# Nanobody variants against the manganese transport regulator

The target is the manganese transport regulator.

Target sequence: MQEVRETYIERIYELKQRKGYVRATDLASILNVKPSTVTEMLQKLSKEGYVHYEKYRVVDLTPKGLVLAQQLEKRHQAIKKLLMYIGVSEEIADKDACIIEHIISKESIEKIQDFAKKI

Starting nanobody, numbered sequentially along the chain: QVQLVESGGGLVQPGGSLRLSCAASGSIDDFDKVGWYRQAPGEQRESVASMLFGIKINYADSVKGRFTISRDNAKNTVALQMNSLKPEDTAVYYCHARNKRGYLNIDYWGQGTQVTVSS

In silico complex, binder last:
């Protein structure tokens, strides 16, 4: 549940950087889920203050959503760098970083981020 | 908007040296890969040197031992030191940066700087 909500926020952030805009249909396509599933999640995230969403309009991150997305980006890059440093291939490191960033404890990610700065 | 600006190109005699520099408008720490490509007239653009997270450096076989890629995070620059230049090194040299993370995969290119090796 936490992982899925963070994944939506992260995909919105990434699509915005790539395309300049995000629609619910874009999310349904890349997540391979029904449009109704996307709409339900976007409504929940809007209620929680992470996104601005109205039906048939573009999706945007709020300041709160942007902070979380940027935090996840930094976690991802640190984990990916660490895994590659110890010999993991880029493709596998990127895939694993996408998963680990959502479940890692605060203490662990802080130590990884500190170590990644040194290497 | 990320901007990459090359400098340091020019005309040099065979056996000479040049140092190319690339300034980034954003932090080069935001990119997982930075490097240099070159393109001679009528040829395809080819990778010359690259640096992945600063932990893996690759050179084209034709430039190994002669070219050195480096980065200066304080100056936010990537450099290519080119020694023992040969006529076949004549090309337009492009600074390259990549942001590859999950679904994000964006390449950024500079405008290019001409390097001509001729007597």
């Amino acid at each position: 549940m936490q992982e899925v909500r963070e994944t939506y926020i992260e995909r919105i952030y990434e699509l915005k950087q790539r395309k300049g805009y995000v629609r619910a249909t874009d999310l349904a396509s890349i997540l391979n889920v029904k449009p109704s599933t996307v709409t339900e999640m976007l409504q929940k995230l809007s209620k929680e203050g992470y996104v601005h969403y109205e039906k048939y309009r573009v999706v945007d991150l709020t300041p709160k959503g942007l902070v979380l997305a940027q935090q996840l980006e930094k976690r991802h890059q640190a984990i990916k760098k660490l895994l590659m440093y110890i010999g993991v291939s880029e493709e596998i490191a990127d895939k694993d970083a996408c998963i680990i960033e959502h479940i890692i404890s605060k203490e662990s990610i802080e130590k990884i981020q500190d170590f990644a700065k040194k290497i | 908007q990320v901007q990459l600006v090359e400098s340091g190109g020019g005309l040099v005699q065979p056996g000479g040296s040049l140092r190319l520099s690339c300034a980034a408008s954003g932090s080069i720490d935001d990119f997982d890969k930075v490097g240099w490509y070159r393109q001679a007239p009528g040829e395809q653009r080819e990778s010359v040197a690259s640096m992945l997270f600063g932990i893996k450096i690759n050179y084209a076989d034709s430039v190994k031992g002669r070219f050195t890629i480096s980065r200066d995070n304080a100056k936010n620059t990537v450099a290519l030191q080119m020694n023992s230049l040969k006529p076949e090194d004549t090309a337009v040299y492009y600074c390259h940066a990549r942001n590859k993370r999950g679904y994000l995969n964006i390449d950024y290119w500079g405008q290019g700087t001409q390097v001509t090796v001729s007597s």

All structures and binding effects here are computed from modelled interfaces, not measured.

## 1. F53H

Predicted engagement of the target wanes with F53H in CDR2. Binder F53 rests against target K80, K81 and M84, where a phenyl ring suits the methionine and the aliphatic lysine stems. Histidine is smaller and more polar, but the variant cannot be placed reliably, so its contacts offer no explanation. The starting design remains the parent, the best design so far.

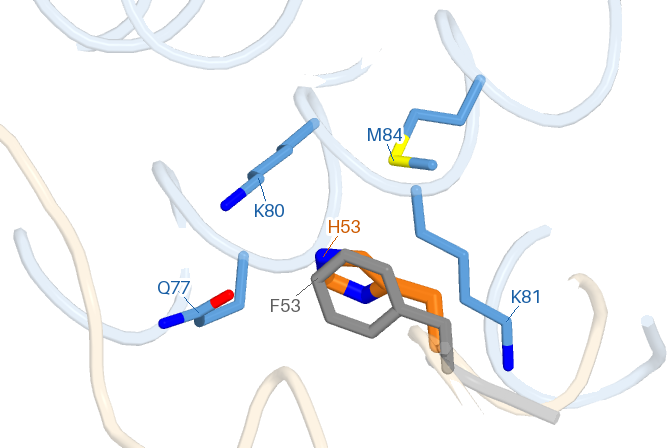
The F53H swap beside target Q77, K80, K81 and M84, with the old side chain gray, the new one orange and target residues blue. Dashes in these pictures mark polar contacts in a single prediction; the text follows the consensus of the predictions, so the two can differ.

## 2. L104I

Introducing L104I into CDR3 leaves the modelled grip on the target about the same. Leucine lies against target E14 and Q17, whereas isoleucine, which branches closer to the backbone, reaches only E14. The Q17 contact appears to contribute little here. The parent keeps L104.

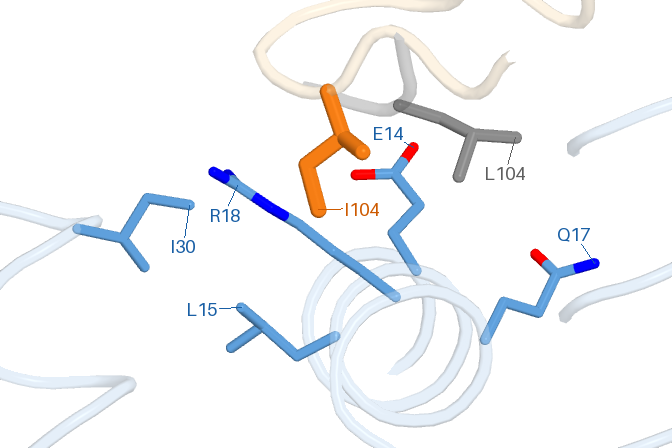
The L104I swap with target E14, L15, Q17, R18 and I30.

## 3. N99V

With N99V in CDR3, the target is predicted to be engaged about as well as by the parent. The asparagine only grazes target E73 and Q77, and valine makes no lasting contact. Neither short side chain seems to do much for the interface, and the swap is not retained.

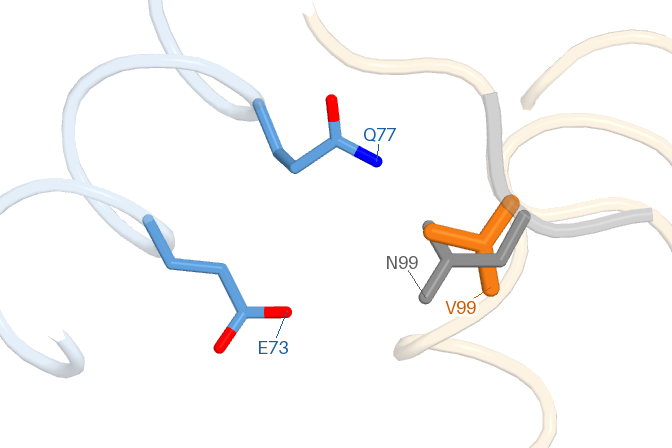
Position 99 in the N99V swap, alongside target E73 and Q77.

## 4. R98Y

Against the parent, the CDR3 swap R98Y likely loses on predicted binding. Binder R98 forms a salt bridge with target E90, which neutral tyrosine cannot reproduce. The missing charge is a plausible cause, although the variant's placement is too uncertain to confirm it. R98 stays.

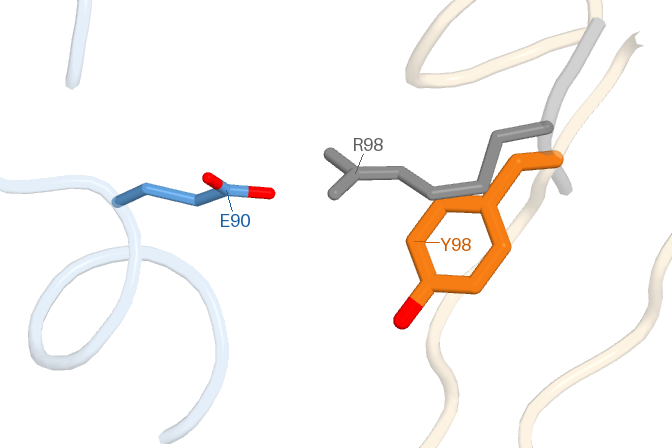
The R98Y swap near target E90.

## 5. N99K

Modelled engagement intensifies with N99K in CDR3. Where asparagine skims target E73 and Q77, lysine forms a salt bridge with E73 and a hydrogen bond with Q17. Length and positive charge probably supply what both asparagine and valine lack.

Binder R101 also shifts, giving up its E73 salt bridge and Q77 packing to lie against target E10 and pair with target E101. Binder D30 gains a backbone hydrogen bond to Q77, so the benefit may extend beyond the lysine itself. This variant becomes the parent.

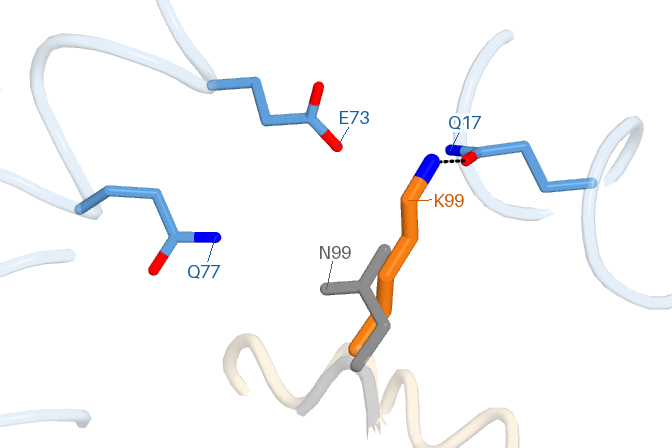
The N99K swap with target Q17, E73 and Q77.

## 6. R98D and Y103F

Adding R98D and Y103F, both in CDR3, loosens the parent's predicted grip. Aspartate at 98 makes no persistent contact, removing the salt bridge to target E90 along with a potentially repulsive approach to K80. Binder D32 also ceases to sit near the like-charged E90.

Binder Y103 lies against target R11, R18 and I30 and hydrogen-bonds to E14. Phenylalanine lacks the hydroxyl and retains only the R11 packing. Either swap could account for the decline, and both are dropped.

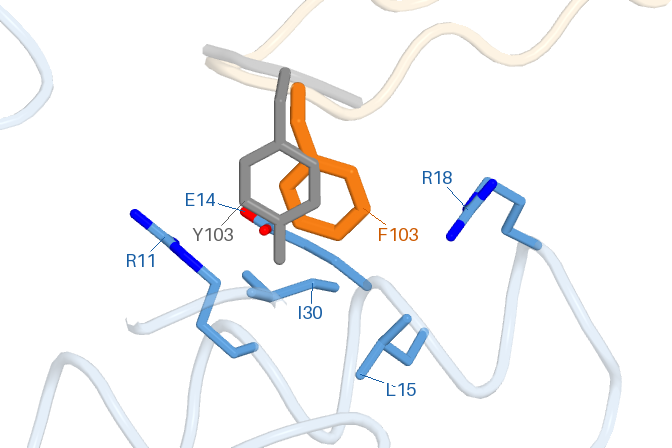
The Y103F swap among target R11, E14, L15, R18 and I30.

## 7. L104F

With L104F in CDR3, the target is expected to be engaged better than by the parent. Leucine at this stage contacts only target E14, while phenylalanine spans E14 and R18. The broad, flat ring probably covers their aliphatic portions more fully, outweighing the loss of packing between binder Y103 and target R11. F104 joins K99 in the new parent.

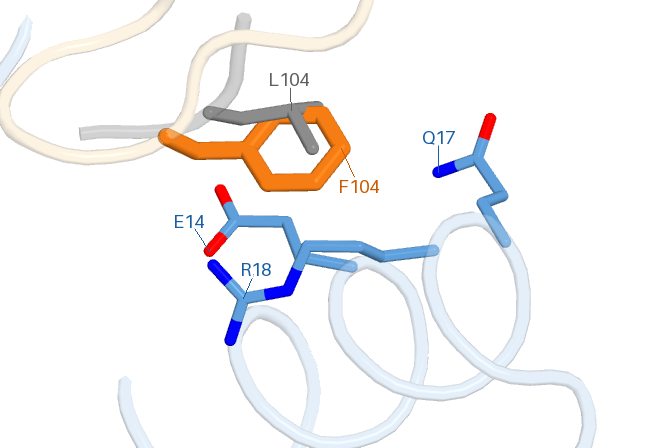
The L104F swap beside target E14, Q17 and R18.

## 8. R101S

In predicted binding, R101S in CDR3 likely loses to the parent by a wide margin. The arginine forms salt bridges with target E10, E14 and E101, lies against E10, E73 and H76, and hydrogen-bonds to the L72 backbone. Serine manages only a hydrogen bond to E14.

The backbone hydrogen bonds from binder D30 to target Q77 and binder G102 to target D94 also disappear. New packing of binder K100 on D94 and binder Y103 on R11 does not compensate. This acidic patch appears to need a long cation, and R101 is kept.

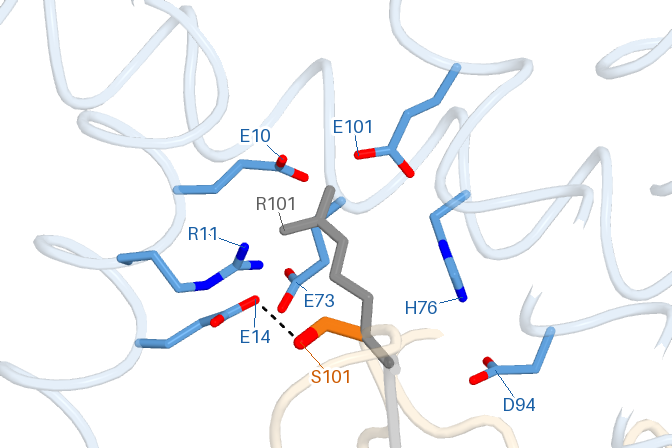
The R101S swap surrounded by target E10, R11, E14, E73, H76, D94 and E101.

## 9. D30E and F53G

Computed engagement weakens when D30E in CDR1 is combined with F53G in CDR2. Binder D30 has a backbone hydrogen bond to target Q77, which the longer glutamate merely brushes. Binder F53 covers target Q77, K80, K81 and M84, whereas glycine leaves only a faint contact with K81. Removing the ring is the larger structural change, but the effects cannot be separated. Neither swap is carried forward.

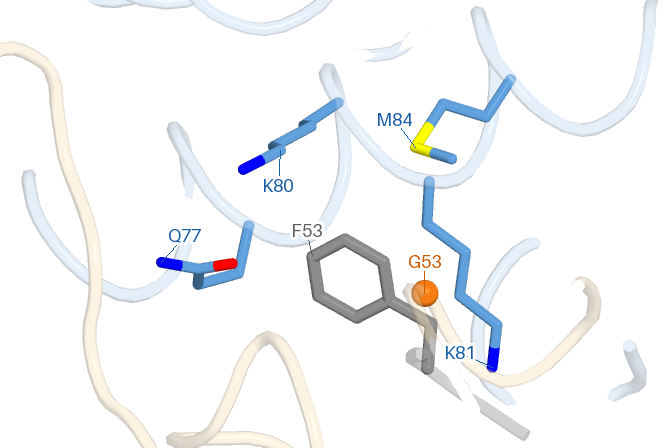
The F53G swap with target Q77, K80, K81 and M84.

## 10. F104N

Placing F104N in CDR3 loosens the modelled hold on the target. Asparagine still lies against target E14, but replaces the ring's packing on R18 with a hydrogen bond. Binder K99 also loses its hydrogen bond to target Q17. A small polar group seems a poor substitute for broad nonpolar coverage here, and the parent keeps F104.

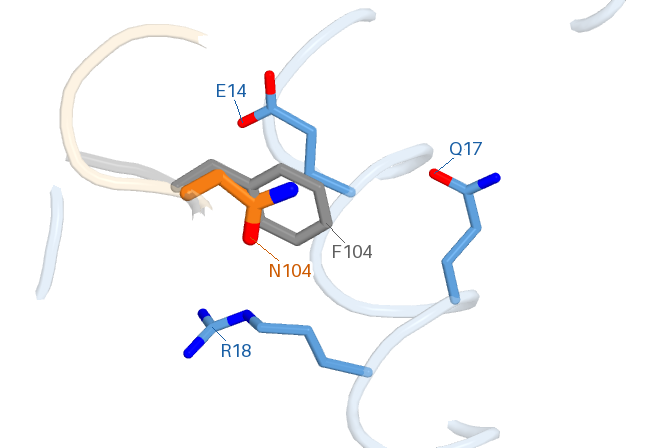
The F104N swap next to target E14, Q17 and R18.

## 11. F104P

With F104P in CDR3, the target is predicted to be engaged far worse than by the parent. Proline loses the contact with target E14 and scarcely reaches R18, although binder Y103 regains its packing on target R11. Besides offering less surface, proline restricts the backbone and may distort the loop. The swap is discarded.

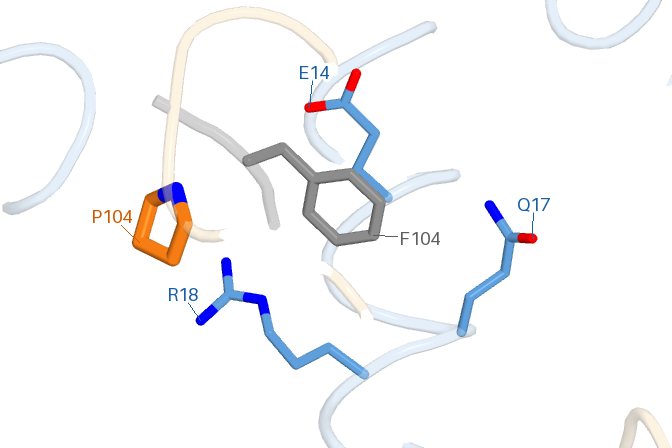
The F104P swap with target E14, Q17 and R18.

## 12. F53Y and K100S

Against the parent, F53Y in CDR2 together with K100S in CDR3 likely loses on modelled binding. Tyrosine preserves the packing on target K80, K81 and M84 and hydrogen-bonds to Q77 instead of resting on it. Serine exchanges the lysine's glancing contacts with target H76, K80, E90 and D94 for a hydrogen bond to K80 and a backbone hydrogen bond to Q77.

Elsewhere, binder D30 and K99 lose their hydrogen bonds to target Q77 and Q17, respectively. The new bonds may simply displace existing ones, but neither swap can be blamed individually. The parent is unchanged.

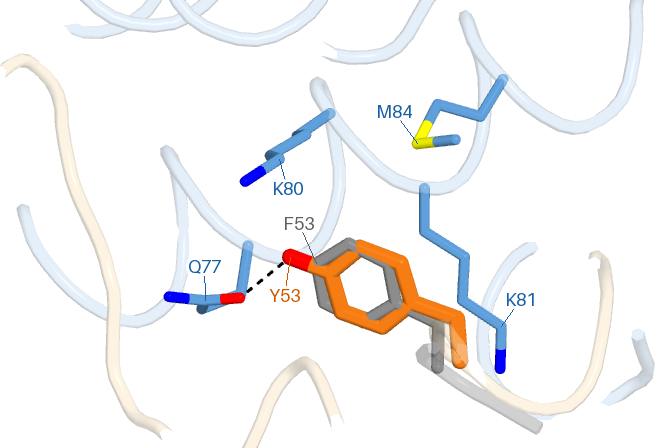
The F53Y swap against target Q77, K80, K81 and M84.

## 13. F53H

Predicted engagement falls sharply when F53H in CDR2 is tested on the current parent. Histidine still lies against target K80, K81 and M84 but no longer reaches Q77. Binder D30 loses its backbone hydrogen bond to Q77, and binder R71 comes close to the like-charged target K81.

These modest changes only partly explain so large a drop. Together with step 1, the result suggests that this patch prefers the larger, less polar phenyl ring. F53 stays.

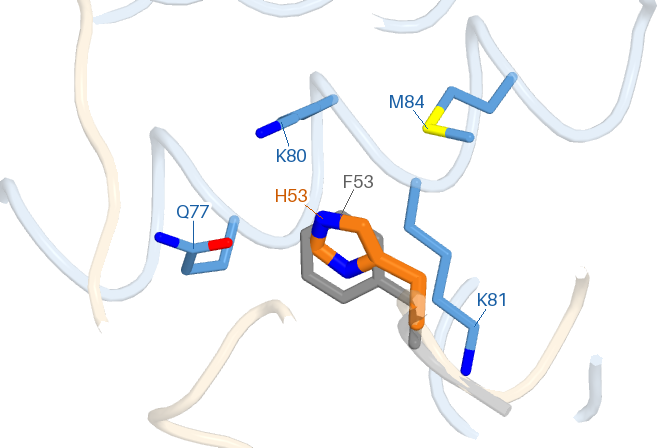
The F53H swap alongside target Q77, K80, K81 and M84.

## 14. L52I and G102H

Introducing L52I in CDR2 and G102H in CDR3 improves the parent's expected grip. Isoleucine keeps leucine's contact with target M84 but not with E90. Histidine preserves glycine's backbone hydrogen bond to target D94, adds a side-chain hydrogen bond to it, and settles against K95 and C98.

Binder K100 gains a backbone hydrogen bond to target K80 and packing on E90. Binder R101 gains a hydrogen bond to target Q77 but stops packing on E10. Binder I55 leaves target K81, and binder R98 no longer crowds the like-charged K80. The histidine contacts are a plausible source of the gain, though neither swap is tested alone. Both enter the new parent.

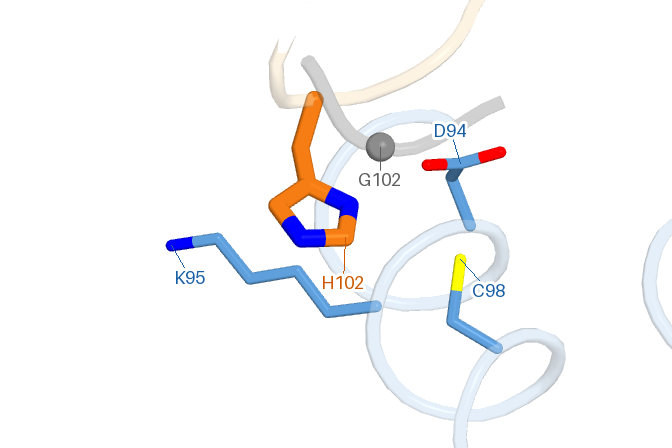
The G102H swap with target D94, K95 and C98.

## 15. F104I

With F104I in CDR3, modelled engagement is far poorer than with the parent. Phenylalanine now covers target E14, L15, R18 and I30, while isoleucine reaches only E14, as in step 2. Binder K100 loses its packing on target E90. Binder R101 gains packing on target E14 and moves away from the like-charged K80, but loses its Q77 hydrogen bond. Isoleucine can evidently stand in for leucine, yet seems too compact to replace the ring. F104 is retained.

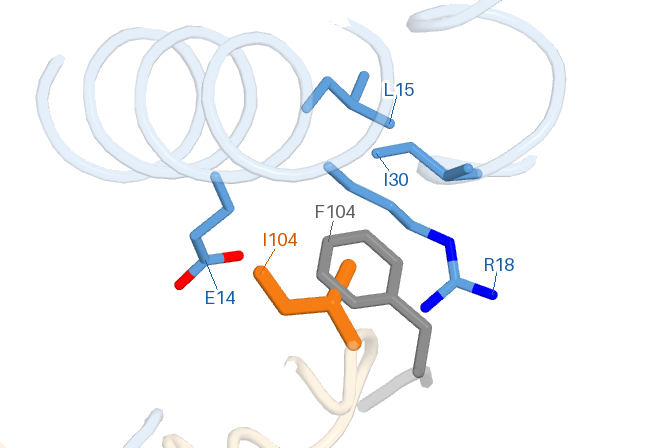
The F104I swap among target E14, L15, R18 and I30.

## 16. Y103W

Against the parent, Y103W in CDR3 likely loses on computed binding. Tyrosine hydrogen-bonds to target R11 and E14 and lies against both, as well as I30. Tryptophan keeps the E14 bond and I30 contact but leaves R11 for L15 and R18, which binder F104 already covers.

Binder R101 also loses its salt bridges to target E14 and D94, and binder K100 its packing on E90. The bulkier ring may therefore unsettle its neighbours in the loop. The parent keeps Y103.

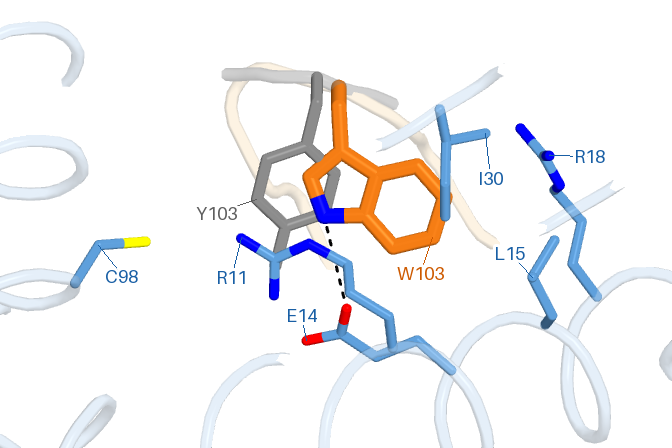
The Y103W swap with target R11, E14, L15, R18, I30 and C98.

## Final design and target preferences

The best design is the step 14 variant, carrying L52I, N99K, G102H and L104F. It is predicted to bind far better than the starting nanobody, with moderate confidence in the modelled interface.

Final sequence: QVQLVESGGGLVQPGGSLRLSCAASGSIDDFDKVGWYRQAPGEQRESVASMIFGIKINYADSVKGRFTISRDNAKNTVALQMNSLKPEDTAVYYCHARKKRHYFNIDYWGQGTQVTVSS

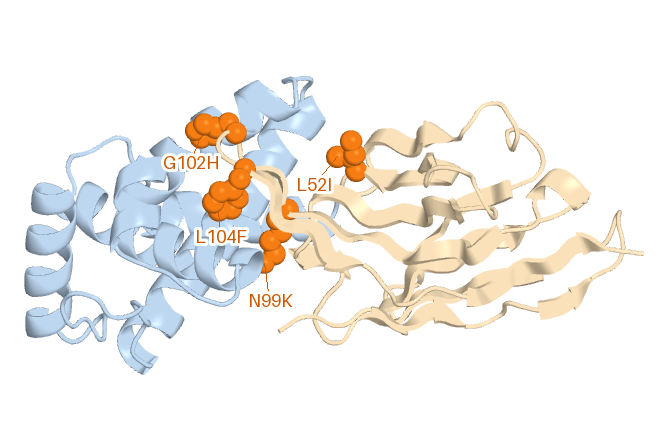
The final complex, with the target pale blue, the binder pale orange and side chains that differ from the start as orange spheres.

The predictions favor a CDR3 that presents long, positive side chains to acidic residues on the target's helices. Binder R98 pairs with target E90, binder K99 with E73, and binder R101 with E14 and D94 in the final model.

They also favor particular rings. Binder F104 covers target E14, L15, R18 and I30, while binder Y103 hydrogen-bonds to R11 and E14. Binder H102 fits against target D94, K95 and C98, although its benefit is seen only together with I52. In CDR2, F53 covers target K80, K81 and M84, with the nonpolar binder residues I52 and I55 also resting on M84.

The predictions disfavor removing the positive charge at binder position 98 or 101, histidine at 53, tryptophan at 103, and replacing the ring at 104 with a smaller side chain, especially proline or isoleucine. New hydrogen bonds appear to be of little use when they cost established packing or neighbouring bonds.